# Substitutions in an antibody Fv against a nitrite reductase subunit

The target was the small subunit of assimilatory nitrite reductase (NAD(P)H) from Acidobacteriota.

Target sequence: MSWIRITNAADFPLREGRAVTLGGEEIAIFNLGERFLAVSNRCPHRGGPLADGILSGDSVVCPLHAWKVCLTSGEVKRPPEQDACARTFPVKVVDGVVHVQWAAVQAEAA

Starting Fv, with VH and VL each numbered sequentially: VH: EVQLVESGGGLVQPGGSLRLSCAASGFTFSTSNMHWVRQAPGKGLEWVAVILIRSGYTAYADSVKGRFTISADTSKNTAYLQMNSLRAEDTAVYYCARPDSSVELALAYWGQGTLVTVSS VL: DIQMTQSPSSLSASVGDRVTITCRASQDISDVLAWYQQKPGKAPKLLIYSADNLQSGVPSRFSGSGSGTDFTLTISSLQPEDFATYYCQQYFEAPYTFGQGTKVEIK

This is the structural model for those sequences.
């Protein structure tokens, strides 16, 4: 379990998404003003790029098929009663820099 | 202030080509979703294309697939619609439009349109 | 492709009347529907998004309802400035199709 340094919080426009790649996994990071939230960049529906989506409250609307995904829980809010969830990632800001908690590929002795 | 200004419309012969521009200001262009919507004279609205500028993903209406290409140049804050193999039925006012986070994916902002006439 | 069918294609009504316009989708689109107003010579203006949410600055006499396949735009008390053509649009799946439009004339 590792906190990965991403970039300055100032590089994230308010209420817009950015995609980053960690270990081959795309992660969408959103600046909601008072906090940052992160989910897999792949919509549970058919993998639409959530970083390109539109924020609606604490959810993101996928730009391809308008699935609404809660950024805190990963739950699909629209359409209702979906078993699929987006993976979520803890985020913190330290000294103005965004960090994401992600499981790194182990590198022994590195 | 969000502004979208279309340009590049005009008269072109069938089979010809034309490139429309949508100059954008007042928002972050590089992460935006931009649409083209057209309206033939006296007719209804027809969705044409979308680009998700950050990822480069595009989609098109069936009536224009293979002939039209949507693109964006982030250094110029401009979206484009390249129209090839034009037909008389492509005659329309072309609008660019975009969503805003306050309205999800609905099209909150529209330009004033540019007229394309395809006629011999 | 999802087809959107509006009715009526046109209507005439008096100031103060309640006006209802319907839109039917050829498949379930949840609530992913918008309504637009267009006046002659102008770009469309968003009125309603997500079937029933009023866009900022739109008068409260406009309202939307519906989910799934059947949707309604209502003007509770028609005003002279509401002379326009109204369009529904699904934005559930590309191509993001519009209805054919409903022309509202004031008498």
């Amino acid at each position: 379990m590792s906190w990965i340094r991403i970039t300055n919080a100032a590089d994230f426009p308010l209420r817009e998404g950015r995609a980053v790649t960690l270990g081959g996994e795309e992660i969408a990071i959103f600046n909601l003003g008072e906090r940052f939230l992160a989910v897999s960049n792949r919509c549970p529906h058919r993998g639409g790029p959530l970083a390109d989506g539109i924020l609606s409250g604490d959810s993101v609307v996928c730009p391809l098929h308008a699935w609404k995904v809660c950024l805190t829980s990963g739950e699909v809010k629209r359409p209702p009663e979906q078993d699929a969830c987006a993976r979520t990632f803890p985020v913190k800001v330290v000294d103005g820099v965004v960090h994401v908690q992600w499981a790194a590929v182990q590198a022994e002795a590195a | 202030e969000v502004q979208l200004v279309e340009s590049g419309g005009g008269l072109v012969q069938p089979g010809g080509s034309l490139r429309l521009s949508c100059a954008a200001s007042g928002f972050t262009f590089s992460t935006s979703n931009m649409h083209w919507v057209r309206q033939a004279p006296g007719k209804g609205l027809e969705w044409v294309a979308v680009i998700l500028i950050r990822s480069g993903y595009t989609a098109y209406a069936d009536s224009v697939k293979g002939r039209f290409t949507i693109s964006a140049d982030t250094s110029k804050n401009t979206a484009y619609l390249q129209m090839n193999s034009l037909r008389a039925e492509d005659t329309a006012v072309y609008y660019c439009a975009r969503p805003d986070s306050s309205v999800e994916l609905a099209l909150a902002y529209w330009g004033q349109g540019t007229l394309v006439t395809v006629s011999s | 492709d999802i087809q959107m069918t509006q009715s009526p294609s046109s209507l005439s009504a008096s100031v103060g009347d309640r006006v209802t316009i319907t839109c039917r989708a050829s498949q379930d689109i949840s609530d992913v529907l918008a309504w637009y107003q267009q006046k002659p010579g102008k770009a469309p203006k968003l009125l309603i998004y997500s079937a029933d949410n009023l866009q900022s600055g739109v008068p409260s006499r406009f309202s939307g309802s519906g989910s799934g396949t059947d949707f309604t735009l209502t003007i509770s008390s028609l005003q002279p400035e509401d002379f326009a053509t109204y369009y529904c649009q699904q934005y559930f799946e590309a191509p993001y199709t519009f209805g054919q439009g409903t022309k509202v004339e004031i008498k």

Every structure and change in binding described here was predicted by computation, not measured.

## Trial 1: VH S55L/E104D and VL D31Y/F92Y

VH S55 hydrogen-bonded to target D52, and VL F92 grazed target L64, H65 and A66. Salt bridges joined VH E104 to target K68 and R78, and VL D31 to R78.

The modelled interaction became far weaker, so the starting Fv remained the working design. No reliable pose emerged. Disrupted salt bridges were a plausible cause, though no substitution could be singled out.

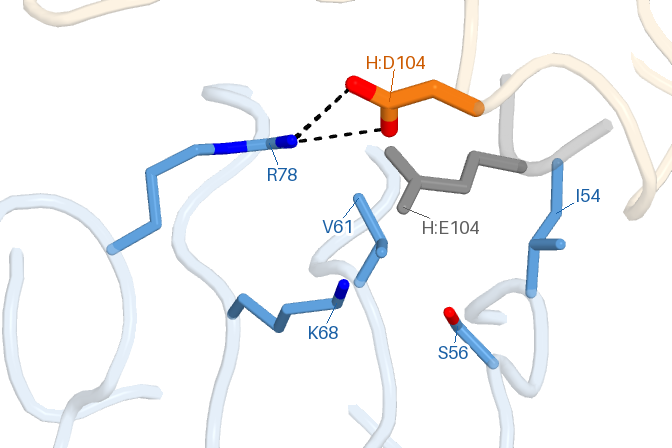
VH E104D, with the old side chain gray, the new one orange, and target residues including K68 and R78 blue. Dashes in these pictures mark polar contacts in a single prediction; only those that persist from model to model count as bonds in the text.

## Trial 2: VH R54S/Y57T and VL V32A/Y96W

VH R54 formed a salt bridge with target D52, and VH Y57 rested on target L64. VL V32 contacted target A66 and R78, while VL Y96 hydrogen-bonded to the target backbone at P63 and L64.

The modelled interaction hardly changed, and the set was dropped. VH T57 and VL W96 lay against L64, while VH S54 and VL A32 made only faint contact. The lost bonds appeared dispensable in this combination.

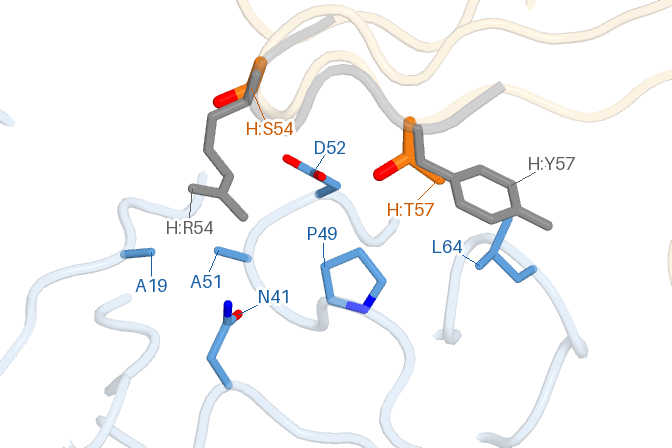
VH R54S/Y57T near target A51, D52 and L64.

## Trial 3: VH S101E

VH S101 only brushed target I54 and L55. Glutamate strengthened the modelled interaction and entered the working design. It packed against both residues and formed a salt bridge with target R15, so its length and negative charge probably both helped.

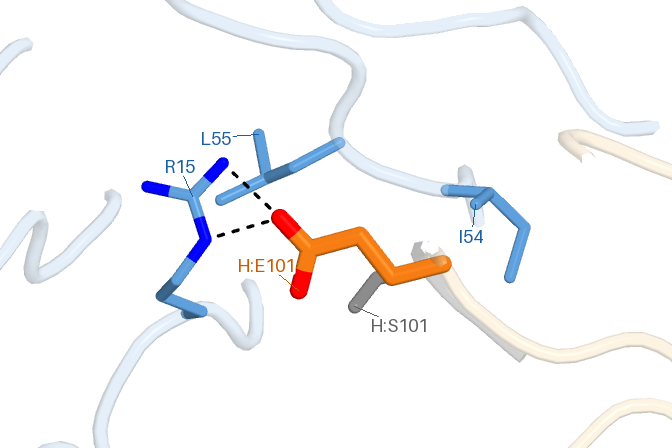
VH S101E beside target R15, I54 and L55.

## Trial 4: VH T31K and VL Y96L

VH T31 hydrogen-bonded to target E16, and VL Y96 to the backbone of target L64. The pair made the modelled interaction far weaker and was discarded.

No dependable structure was available to explain why. Lysine may have fitted poorly despite E16's opposite charge, or VL 96 may have needed an aromatic ring, which tryptophan had preserved in trial 2.

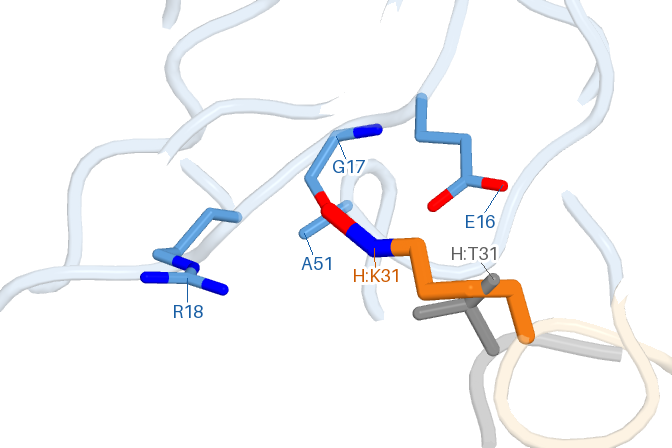
VH T31K near target E16 and R18.

## Trial 5: VH E101S and VL F92L

VH E101 paired with target R15, while VL F92 skimmed target L64 and H65. The modelled interaction weakened, and neither substitution was kept. Leucine remained peripheral, serine gave up the salt bridge, and VH E104 lost a hydrogen bond to target S56. Undoing trial 3 was the likeliest cause.

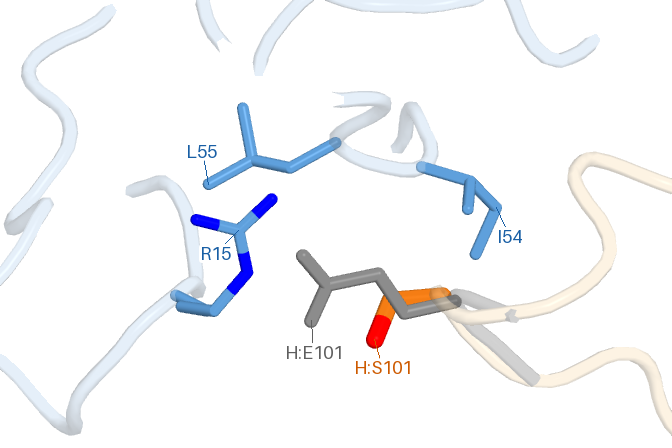
VH E101S with target R15, I54 and L55.

## Trial 6: VH N33H

VH N33 hydrogen-bonded to the backbone of target D52. With histidine the modelled interaction grew stronger, and the working design adopted it. The ring kept that bond and added packing against target I54 and P63, apparently outweighing the loss of the bond between VH E104 and target S56.

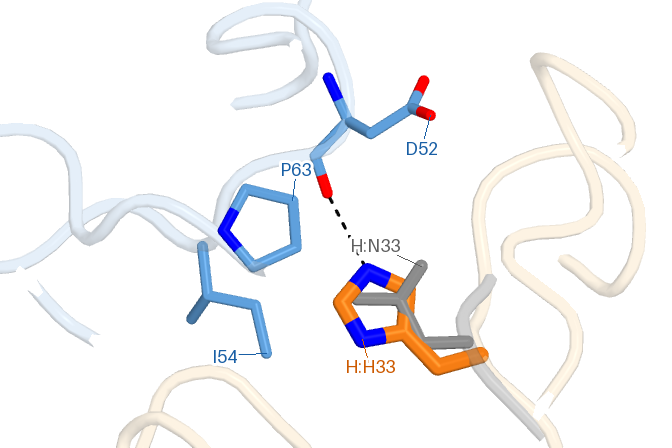
VH N33H among target D52, I54 and P63.

## Trial 7: VH R54Y

VH R54 lay against target A51 and formed a salt bridge with D52. Tyrosine left the modelled interaction about the same and was not retained.

It packed against target R18, A51 and D52 and hydrogen-bonded to the A19 backbone, while the VH S55 backbone gained a bond to D52. These gains seemingly just offset the lost salt bridge.

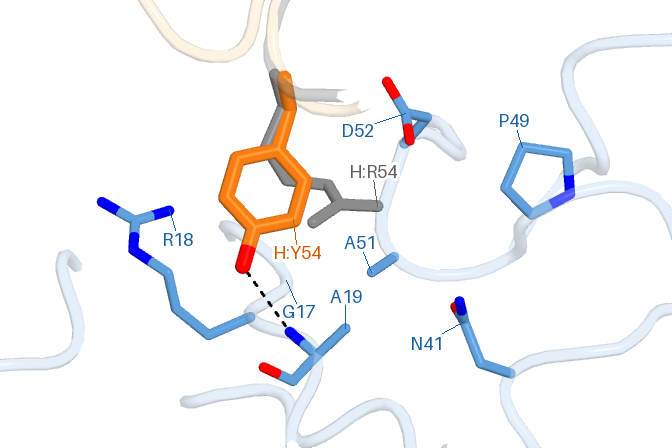
VH R54Y near target R18, A19, A51 and D52.

## Trial 8: VH L52Y/R54A/E101A and VL S30L

VH L52 contacted target D52 and P63, and VL S30 grazed target R78. VH R54 and E101 made salt bridges with target D52 and R15, respectively.

A far weaker modelled interaction ruled out the set. VH Y52 hydrogen-bonded to the P63 backbone, VL L30 reached target P79, and VL F92 and E93 gained bonds to target H65. However, both salt bridges vanished, as did the bond from VH T28 to target E16 and some packing. Those losses probably dominated.

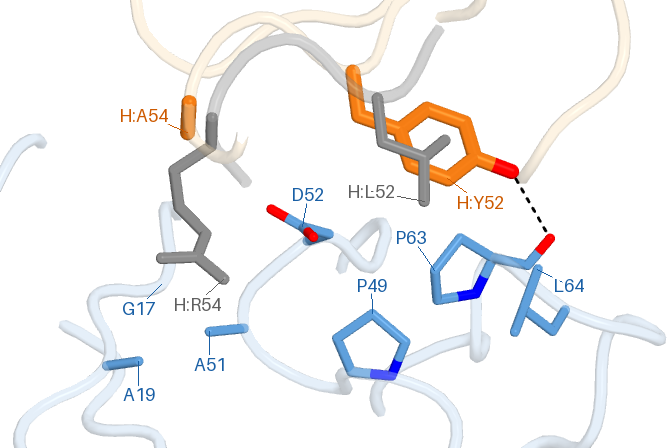
VH L52Y/R54A beside target A51, D52 and P63.

## Trial 9: VH R54Y/L105N

VH R54 paired with target D52, while VH L105 sat against target I54, V61, P63 and A66. Together the substitutions strengthened the modelled interaction, and both were carried forward.

VH Y54 repeated its trial 7 contacts and also bonded to D52 through its backbone. VH N105 traded nonpolar packing for a hydrogen bond to the target C62 backbone, and VH E104 regained its bond to target S56. Since tyrosine alone had been neutral, asparagine seemed decisive in this pairing, perhaps by satisfying a backbone group that leucine could only cover.

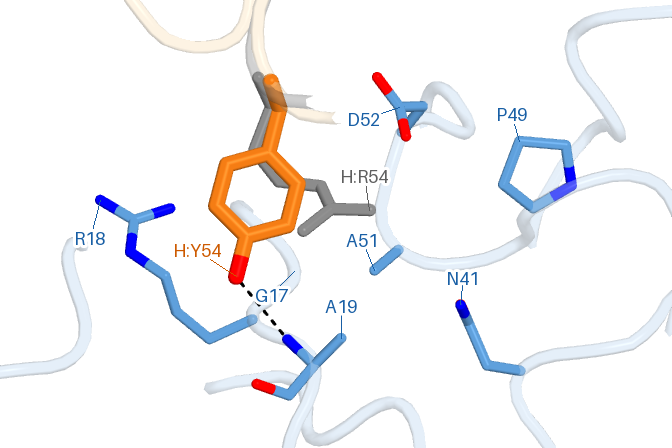
VH R54Y with target R18, A19 and D52.

## Trial 10: VL F92Y

VL F92 lightly touched target L64 and H65. The modelled interaction held steady, and phenylalanine stayed. Tyrosine additionally brushed target H45 and W67, but its hydroxyl apparently found no firm partner.

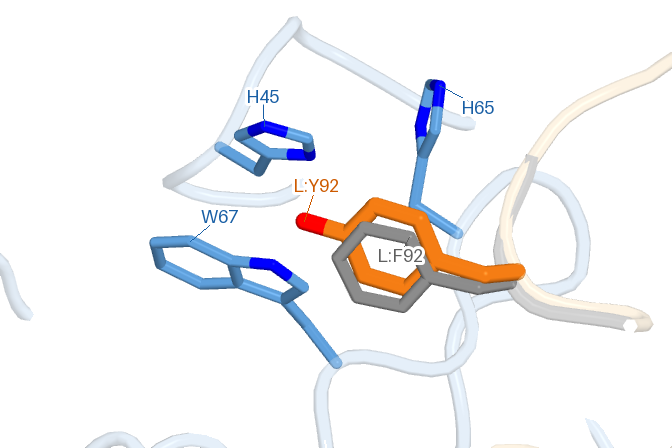
VL F92Y near target H45, H65 and W67.

## Trial 11: VL A94V

VL A94 had no consistent target contact. Valine weakened the modelled interaction and was rejected. Its backbone hydrogen-bonded to that of target L64, while VL Y96 lost its own bond there. The branched side chain may have shifted the loop unfavorably.

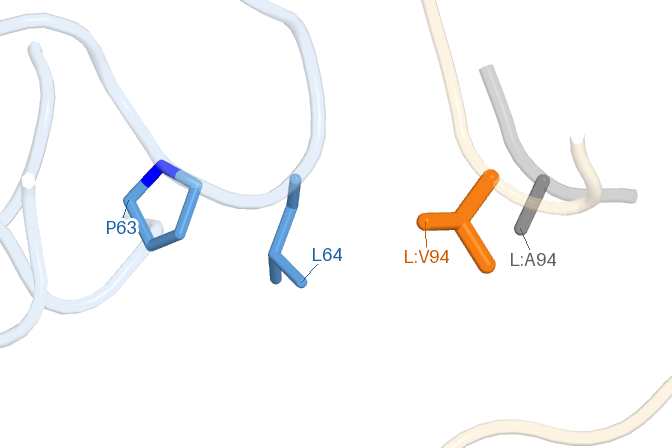
VL A94V beside target P63 and L64.

## Trial 12: VH S55H

VH S55 hydrogen-bonded to target D52 through both backbone and side chain. The modelled interaction was weaker with histidine, so serine remained. The ring reached target P49 and the backbone bond survived, but this apparently could not replace the hydroxyl's bond to the carboxylate.

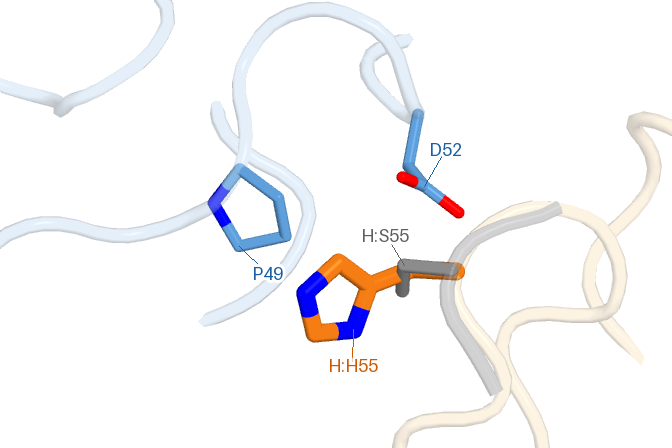
VH S55H with target P49 and D52.

## Trial 13: VL E93Q

VL E93 rested against target H65. Glutamine gave a weaker modelled interaction and was set aside. It made the same contact, so packing did not explain the result. Lost attraction to nearby target R46 was one possibility.

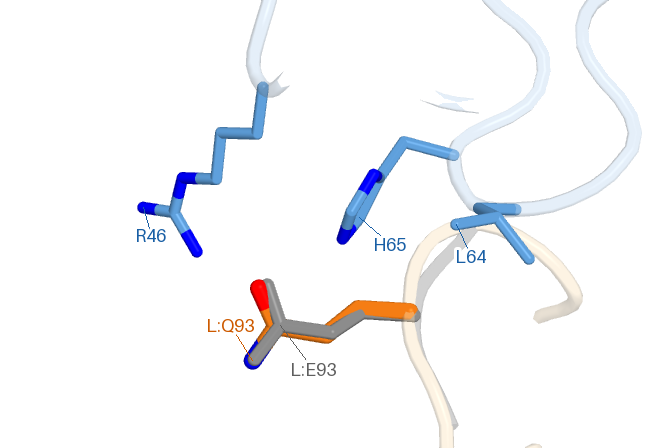
VL E93Q near target R46 and H65.

## Trial 14: VH I53T/Y57T and VL S30V/F92Y

VH Y57 leaned on target L64. The other contacts were marginal: VH I53 with target D52, VL S30 with target R78, and VL F92 with target L64 and H65.

The modelled interaction got stronger, and all four joined the working design. VL V30 packed against target R78 and P79, and VL Y92 against H65, while both threonines stayed peripheral. VH S30 gained a hydrogen bond to target R18, and VH Y54 settled against target A19. Valine's added nonpolar surface plausibly helped, but it was never tested alone.

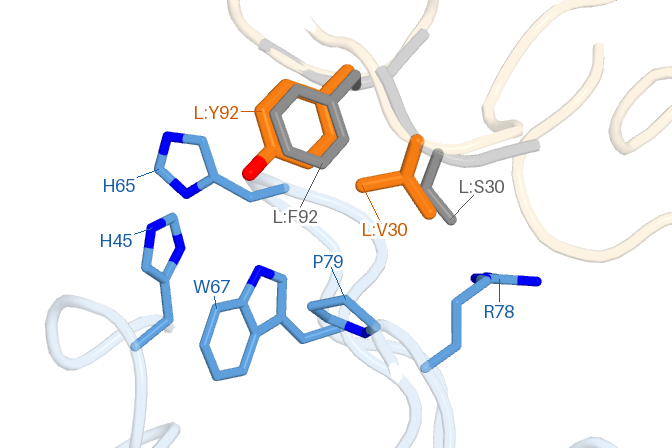
VL S30V/F92Y with target H65, R78 and P79.

## Trial 15: VL Y92S

VL Y92 lay against target H65. Serine left the modelled interaction essentially unchanged, and tyrosine was retained. The H65 contact faded and VH Y54 lost its packing against target A19, while VH L52 gained some against target L64. The ring at VL 92 therefore seemed inessential.

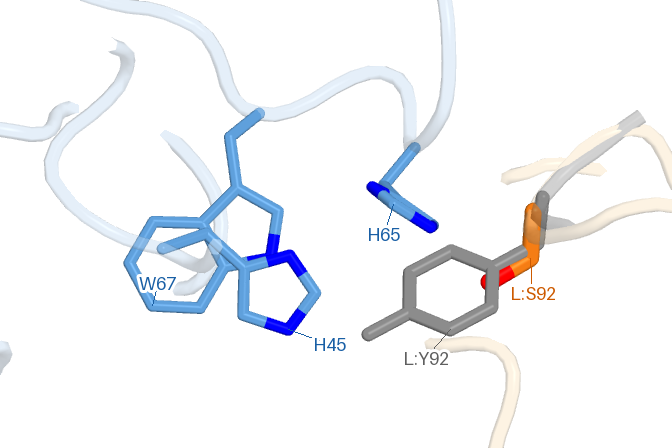
VL Y92S beside target H45, H65 and W67.

## Trial 16: VH T28N/Y54F/S55R and VL Y96K

VH T28 touched target E16. Hydrogen bonds linked VH Y54 to target A19 and D52, VH S55 to D52, and VL Y96 to target P63 and L64.

The modelled interaction weakened sharply, and the working design stood. No trustworthy pose remained to interpret. Removing bonding hydroxyls or introducing long cationic side chains could each have contributed.

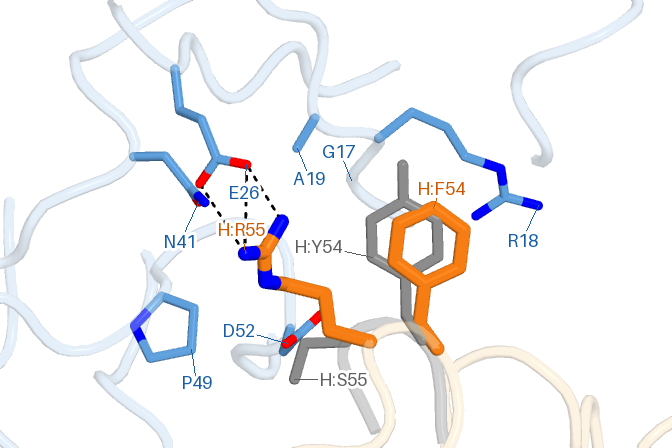
VH Y54F/S55R near target R18, A19 and D52.

## The final design

The best design came from trial 14 and carried VH N33H/I53T/R54Y/Y57T/S101E/L105N and VL S30V/F92Y. Its interface was confidently predicted, and its modelled interaction was far stronger than at the start.

Final sequence: VH: EVQLVESGGGLVQPGGSLRLSCAASGFTFSTSHMHWVRQAPGKGLEWVAVILTYSGTTAYADSVKGRFTISADTSKNTAYLQMNSLRAEDTAVYYCARPDESVENALAYWGQGTLVTVSS VL: DIQMTQSPSSLSASVGDRVTITCRASQDIVDVLAWYQQKPGKAPKLLIYSADNLQSGVPSRFSGSGSGTDFTLTISSLQPEDFATYYCQQYYEAPYTFGQGTKVEIK

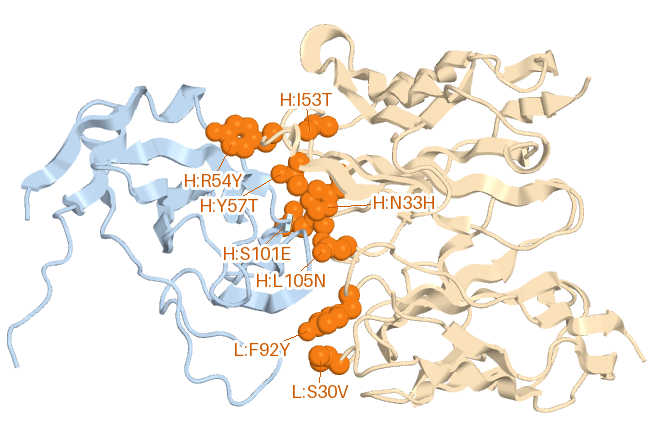
The final complex, with the target pale blue, the Fv pale orange, and substituted side chains as orange spheres.

## What this target wants from a binder

The predictions favored acidic side chains facing the target's basic residues. In the final model, VH E101 paired with target R15, VH E104 with target K68 and R78, VL D31 with R78, and VL E93 with target R46. Single substitutions supported VH E101 and VL E93 most directly.

Around target D52 and P63, they favored hydrogen-bonding side chains: histidine at VH 33, which also packed, a small hydroxyl at VH 55, and asparagine at VH 105 alongside tyrosine at VH 54. Valine at VL 30 and an aromatic ring at VL 96 had support only from combined substitutions, while VL 92 tolerated both large and small residues.

The predictions argued against removing those negative charges, enlarging VH S55 or VL A94, and replacing VH T31 and VL Y96 together. New contacts often failed to compensate when an existing polar bond was lost.